# A nanobody against a flavodoxin-like domain

The target, a flavodoxin-like domain-containing protein from Ligilactobacillus pobuzihii: MIAVRYSSKSGNTEKVANLIGEKLGVKAASIEEPLPDKADKLYLGGAVHGKMYADLRKYAEKIDPSQVDEVFMFGTSGGAFSIKTEFTKALDKSGVKIGDESLFLHGFAPKIKADLNDKQVEELTAFVDATK

The starting nanobody: QVQLQESGGGLVQAGGSLRLSCAASGSISGFNSMDWDRQAPGKQRELVATIISDGSTGYADSVKGRFTISRDNAKNTVYLQMNSLKPEDTAVYYCNAFQIDDDDKEYYYWGQGTQVTVSS

Folding the sequences together gives this model.
Amino acid sequence: MIAVRYSSKSGNTEKVANLIGEKLGVKAASIEEPLPDKADKLYLGGAVHGKMYADLRKYAEKIDPSQVDEVFMFGTSGGAFSIKTEFTKALDKSGVKIGDESLFLHGFAPKIKADLNDKQVEELTAFVDATK
Amino acid sequence: QVQLQESGGGLVQAGGSLRLSCAASGSISGFNSMDWDRQAPGKQRELVATIISDGSTGYADSVKGRFTISRDNAKNTVYLQMNSLKPEDTAVYYCNAFQIDDDDKEYYYWGQGTQVTVSS
Repeated sequence: MIAVRYSSKSGNTEKVANLIGEKLGVKAASIEEPLPDKADKLYLGGAVHGKMYADLRKYAEKIDPSQVDEVFMFGTSGGAFSIKTEFTKALDKSGVKIGDESLFLHGFAPKIKADLNDKQVEELTAFVDATK
Repeated sequence: QVQLQESGGGLVQAGGSLRLSCAASGSISGFNSMDWDRQAPGKQRELVATIISDGSTGYADSVKGRFTISRDNAKNTVYLQMNSLKPEDTAVYYCNAFQIDDDDKEYYYWGQGTQVTVSS
């Protein structure tokens, strides 16, 4: 079973999560929604504006490796910043397998909802195709 | 409450340069990001450039290689150096800032905007 979960404050990460879910044939939901009893793959993401949000970090640290086999990270940010190191450290505390592919899209301001451009849609599609 | 004030806009011919400034009324060292956005008449407001707390930057594809964002924490000011300007860069340019606290509460700060007009 595949799950998509996001922590989103301004809606940009939610938009990315919804598009991932559409391509996977599953409904994306916030990290507040329970996971299925067993998830083979969890697509987990959040916004990054100079700092990983505490709710996403705590969620990643507490993932049950017996419930989730593999996590694929995604996120949105304004700049060319990557939270991969911070996100990886949080997931390492839980002991879950971290997928080799990740998706971090840039150019998203905190309060401005923006559509993905054609290149970003291609990146997202390739990410889903490589990980599904 | 921190206030942001843009300056440096104006009329310039295509190929020219302008430097925008965004002066903050207080310390900017606690902001997670500071951005320049722009809005042309009848268009959506779009992100132009961002600088985050660790100094890394990001740019819209339409301005990469022509615009540079920078900041001076001692002067509480963020700059946008705009080179090789095109008529398509004509817009109101807004400075804004974002801060998130340890409880994930979000704080947004907005400038009033400065007009940039690039004549052909």

The site comprises the target's loop residues K9, V48–Y53, G78–F81, G107–I112 and N117, plus helical A54 and D55. Numbering is sequential along each chain, not by an antibody scheme.

Structures and outcomes here come from computer prediction, not experiment. Each mutant is compared with the parent sequence, the best design so far. At the outset, the nanobody has no reliable pose on the target.

## CDR3 and position 35

What happens with F98->Y and Y108->Q in the nanobody's CDR3? With no settled pose, neither original residue has known contacts. The mutant comes out behind in the prediction. It also lacks a pose, so contacts cannot say why.

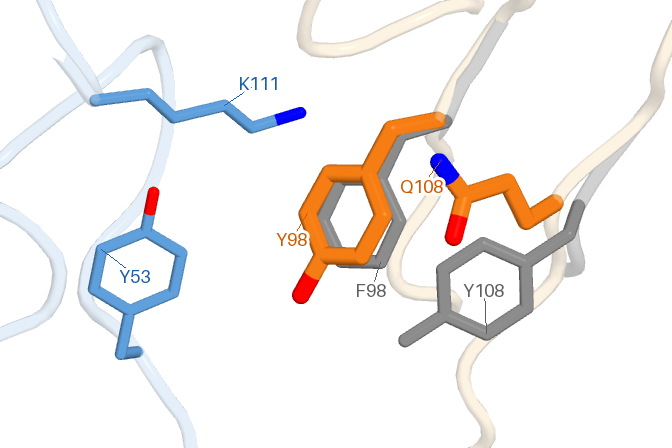
F98->Y and Y108->Q near target Y53 and K111, with the old binder laid onto the new pose, old side chains gray, new ones orange and target residues blue. Dashes in these pictures mark polar contacts in a single prediction; the text counts only contacts that most of the models share.

How do D104->N and E106->W fare, removing two CDR3 charges? This mutant is inferior by the score, and its placement stays uncertain.

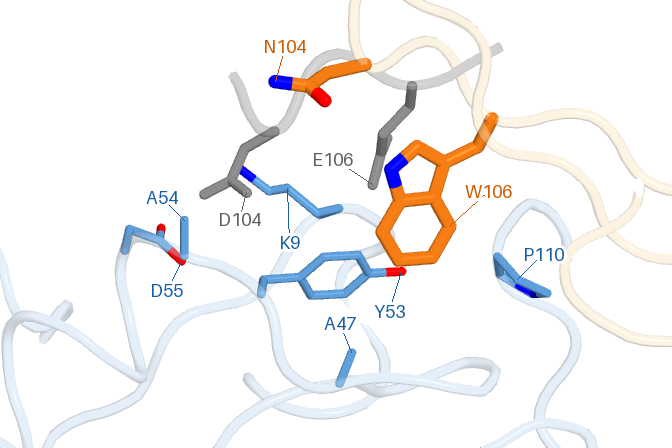
D104->N and E106->W near target K9, Y53, A54 and D55.

What about D104->I with Y108->D, which shifts a negative charge along the loop? The pair is predicted to weaken binding, again without a dependable pose.

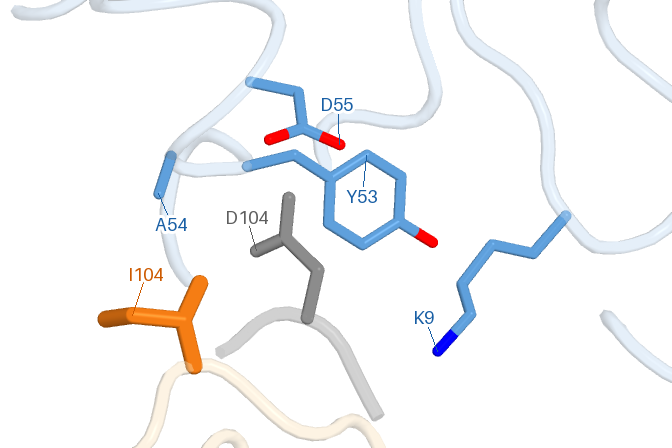
D104->I near target K9, Y53, A54 and D55.

What if I100->D and D104->V move that charge the other way? The prediction puts this mutant behind too, with no trustworthy contacts to interpret.

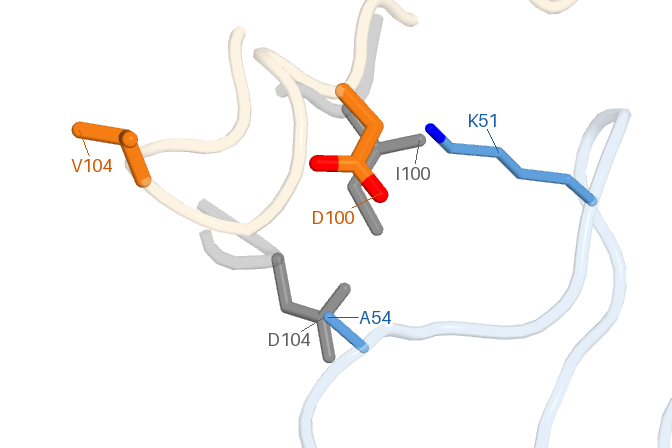
I100->D and D104->V near target K51 and A54, with the old binder laid onto the new pose.

How does the nanobody respond to D35->W in CDR1 together with D104->M? It is inferior by the score and still has no settled pose, so the starting sequence remains the parent. Every replacement of D104 has lost, but always alongside another mutation.

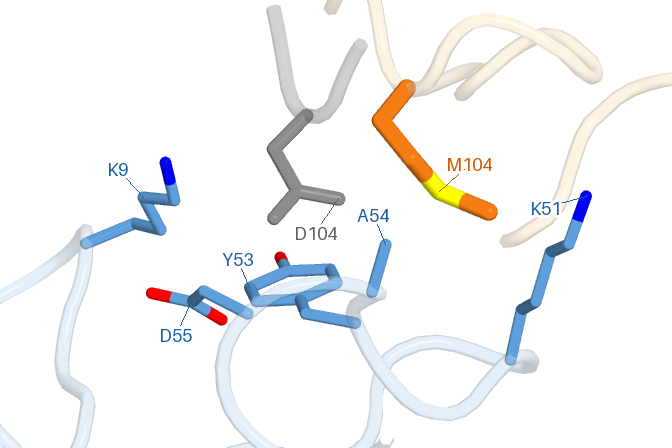
D104->M near target K9, K51, Y53, A54 and D55.

## Around the target's H49 and Y53

What follows from S33->E in CDR1 and T50->V in CDR2, neither with known contacts yet? The mutant comes out ahead in the prediction and becomes the parent sequence. A credible pose appears: E33 hydrogen-bonds to the target's H49 and lies against H49 and P110, while V50 grazes G78 and G79. Glutamate's reach may help anchor the nanobody, though the two mutations are not separated here.

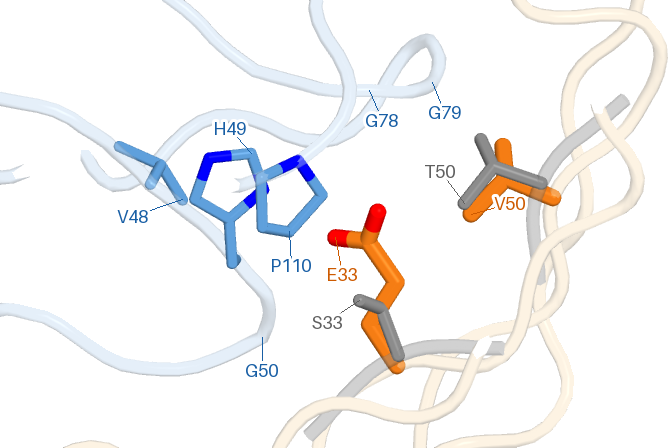
S33->E and T50->V near target H49, G78, G79 and P110.

What does E106->P do? The nanobody's E106 rests against target K9 and Y53, hydrogen-bonds to Y53 and forms a salt bridge with K111. The mutation is predicted to weaken binding and is dropped. The pose becomes uncertain again, probably because proline cannot supply those polar interactions and also constrains the CDR3 backbone.

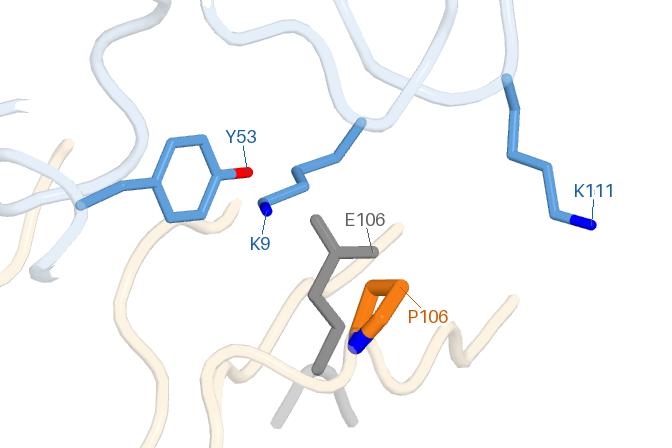
E106->P near target K9, Y53 and K111.

How does the aromatic pair D35->Y and I100->F fare? D35 only brushes the target's A109 and P110, while I100 sits against K51 and Y53. The mutant is superior by the score, and both mutations are kept. Y35 now packs against A109 and P110. F100 spreads across H49, K51, M52 and Y53 and makes a backbone hydrogen bond to K51, while the nanobody's N32 gains a hydrogen bond to the H49 backbone. The rings plausibly cover these loops more fully, but neither can be credited alone.

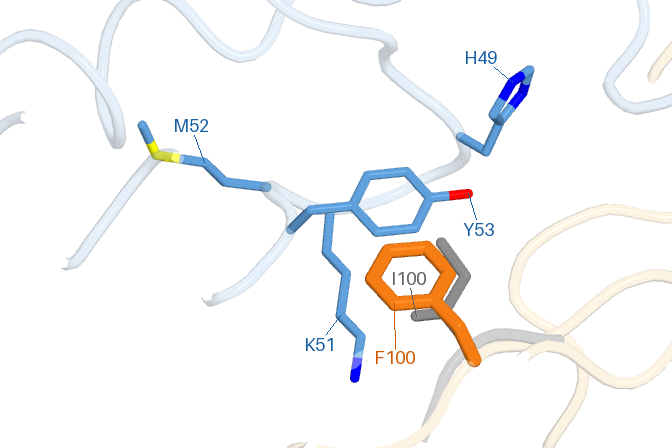
I100->F near target H49, K51, M52 and Y53.

What happens when V50->T restores the original residue, where valine lies against target G78? This mutant comes out ahead in the prediction and is the new parent sequence. T50 touches both G78 and F81. Elsewhere, E33 gains packing with P110 but loses it with H49, and N32 loses its hydrogen bond. Threonine, similar in size but more polar, may better suit the exposed backbone of a glycine-rich loop. This also hints that E33 drove the earlier gain.

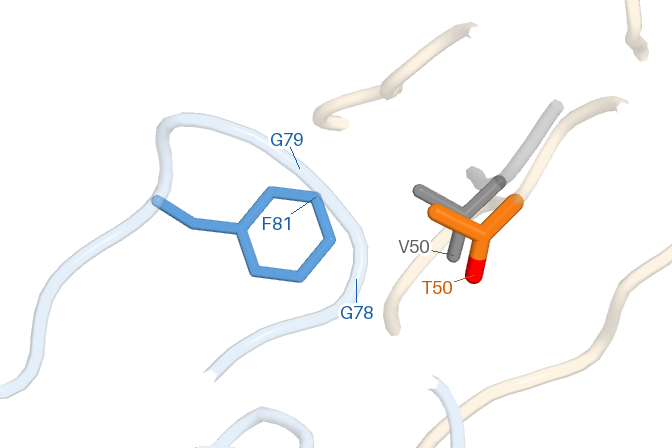
V50->T near target G78, G79 and F81.

What comes of E33->D with F98->M? E33 hydrogen-bonds to target H49 and touches P110, while F98 nestles among H49, P110 and K111. The mutant falls far behind in the prediction. D33 keeps the hydrogen bond but no longer reaches P110, and M98 touches only H49. The T50–F81 contact, F100's backbone hydrogen bond and E106's salt bridge also go, although the nanobody's Y108 picks up P110. A shorter acid and a missing ring probably leave the center underfilled.

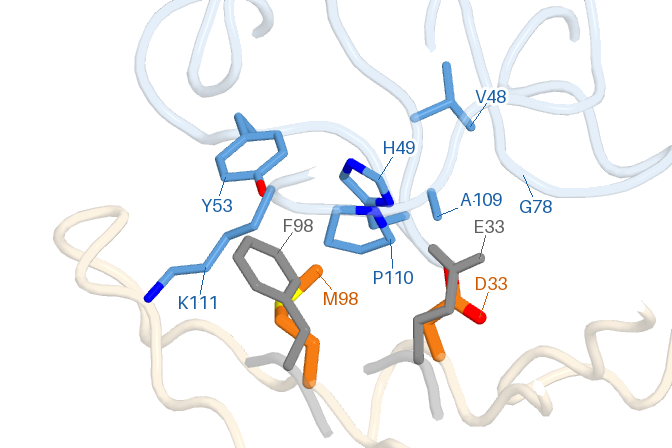
E33->D and F98->M near target H49, P110 and K111.

## The target's F81, P110 and K51

What is the effect of T57->Q in CDR2, where threonine just skims target F81? The score is essentially unchanged, and the parent sequence keeps T57. Q57 only grazes A80 and F81, suggesting that this position is peripheral.

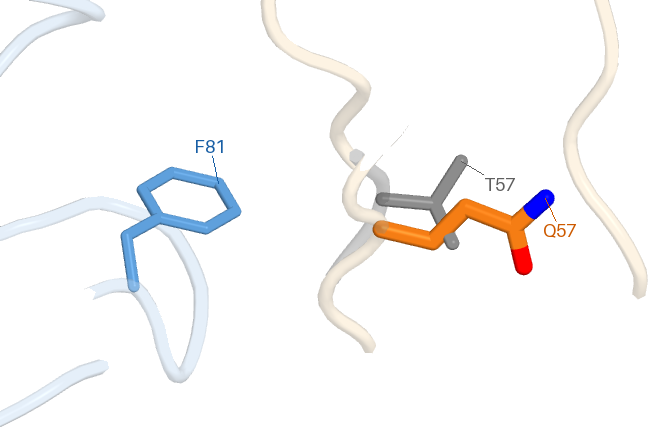
T57->Q near target F81.

How do Y35->D and Y108->P play out? Y35 now lies along target A109, P110 and I112 and hydrogen-bonds to the P110 backbone, while Y108 leans on K111. The pair is predicted to weaken binding greatly and is discarded. No reliable pose survives. Both rings facing this target loop are gone, but an earlier parent held a pose with D35, so its return is unlikely to be the whole explanation.

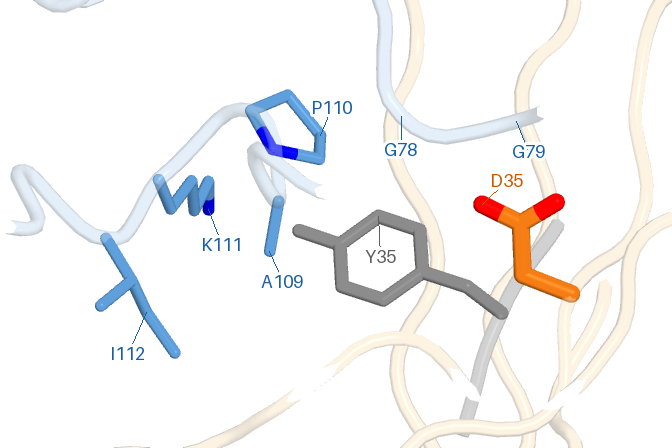
Y35->D near target A109, P110, K111 and I112.

What about larger side chains, through S56->Y and F100->W? S56 touches target F81, and F100 covers H49 and K51–Y53, with its backbone hydrogen bond to K51. This mutant is far inferior by the score. Y56 finds no lasting contact, W100 retains only its packing with K51 and Y53, and T50 loses F81. New packing of E33 with H49 and F98 with Y53 does not compensate. Either ring may be too bulky for its place.

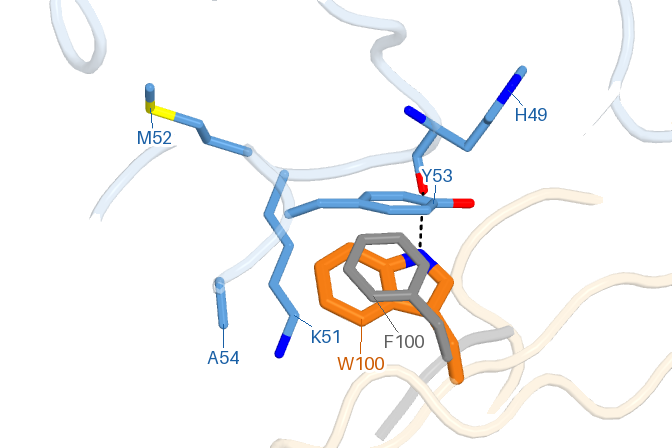
F100->W near target H49, K51, M52 and Y53.

What do the charges introduced by N32->D and Q99->K do? N32 lightly touches target H49, G50 and K51, and Q99 has no stable contact. The mutant is predicted to strengthen binding and becomes the parent sequence. D32 packs against K51 and forms a salt bridge with it. E33 trades its hydrogen bond to H49 for packing, and E106 gains packing with Y53. The salt bridge is the likelier cause, since K99 makes no steady contact, though an indirect effect is possible.

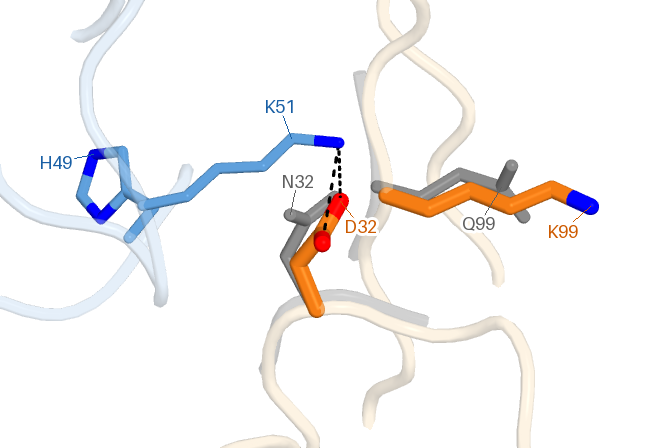
N32->D and Q99->K, with target H49 and K51.

What results from D32->N with G58->V in CDR2? D32 holds that salt bridge, and G58 sits at the fringe of target G78, G79 and F81. The mutant comes out far behind in the prediction. N32 hydrogen-bonds to the H49 backbone and V58 presses against G79 and A80. The nanobody's D102 takes up a salt bridge with K51, and E33 swaps packing for a hydrogen bond with H49, but the T50–F81 and I52–G50 contacts vanish. Earlier parents tolerated N32, so valine may add to the loss by displacing CDR2.

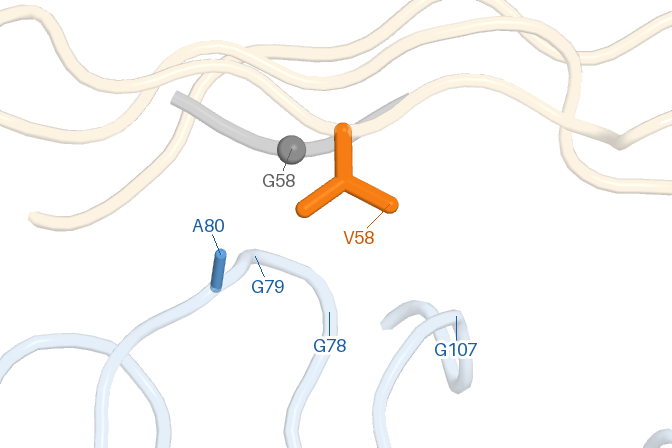
G58->V near target G78, G79 and A80.

## What the target wants

The best design carries N32->D, S33->E, D35->Y, Q99->K and I100->F. It is far superior to the start by the score and has a confidently modelled interface.

Its sequence: QVQLQESGGGLVQAGGSLRLSCAASGSISGFDEMYWDRQAPGKQRELVATIISDGSTGYADSVKGRFTISRDNAKNTVYLQMNSLKPEDTAVYYCNAFKFDDDDKEYYYWGQGTQVTVSS

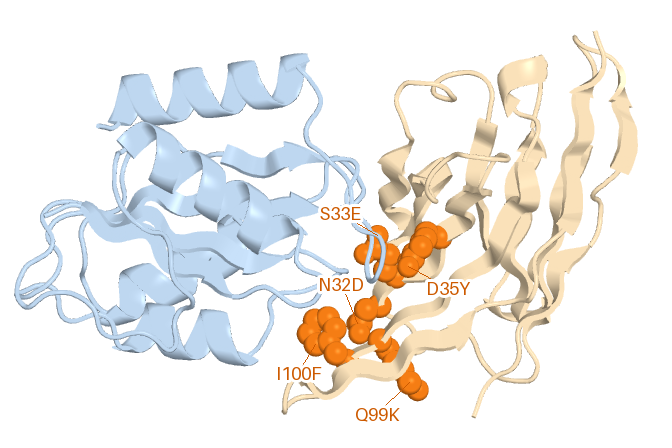
The final complex, with the target pale blue, the binder pale orange and side chains that differ from the start as orange spheres.

The predictions favor an aromatic core on the binder: F100 across the target's H49 and K51–Y53, F98 among H49, Y53, P110 and K111, Y35 along A109, P110 and I112, and Y108 against K111. They also favor acidic binder residues around it: D32 paired with target K51, E106 with K111, and E33 long enough to reach H49 and P110. D104 is worth retaining for its hydrogen bonds to the target's A54 and D55 backbone, despite the like charge of D55.

Facing the target's G78–F81 loop, the models prefer the binder's small T50, S56 and G58, while position 57 tolerates glutamine. They argue against proline at 106 or 108, tryptophan at 100, a shorter acid at 33, loss of the core rings, and added bulk at 56 or 58. Only the preferences at 50 and 106 and the tolerance at 57 rest on single mutations; the others are inferred from pairs and modelled contacts.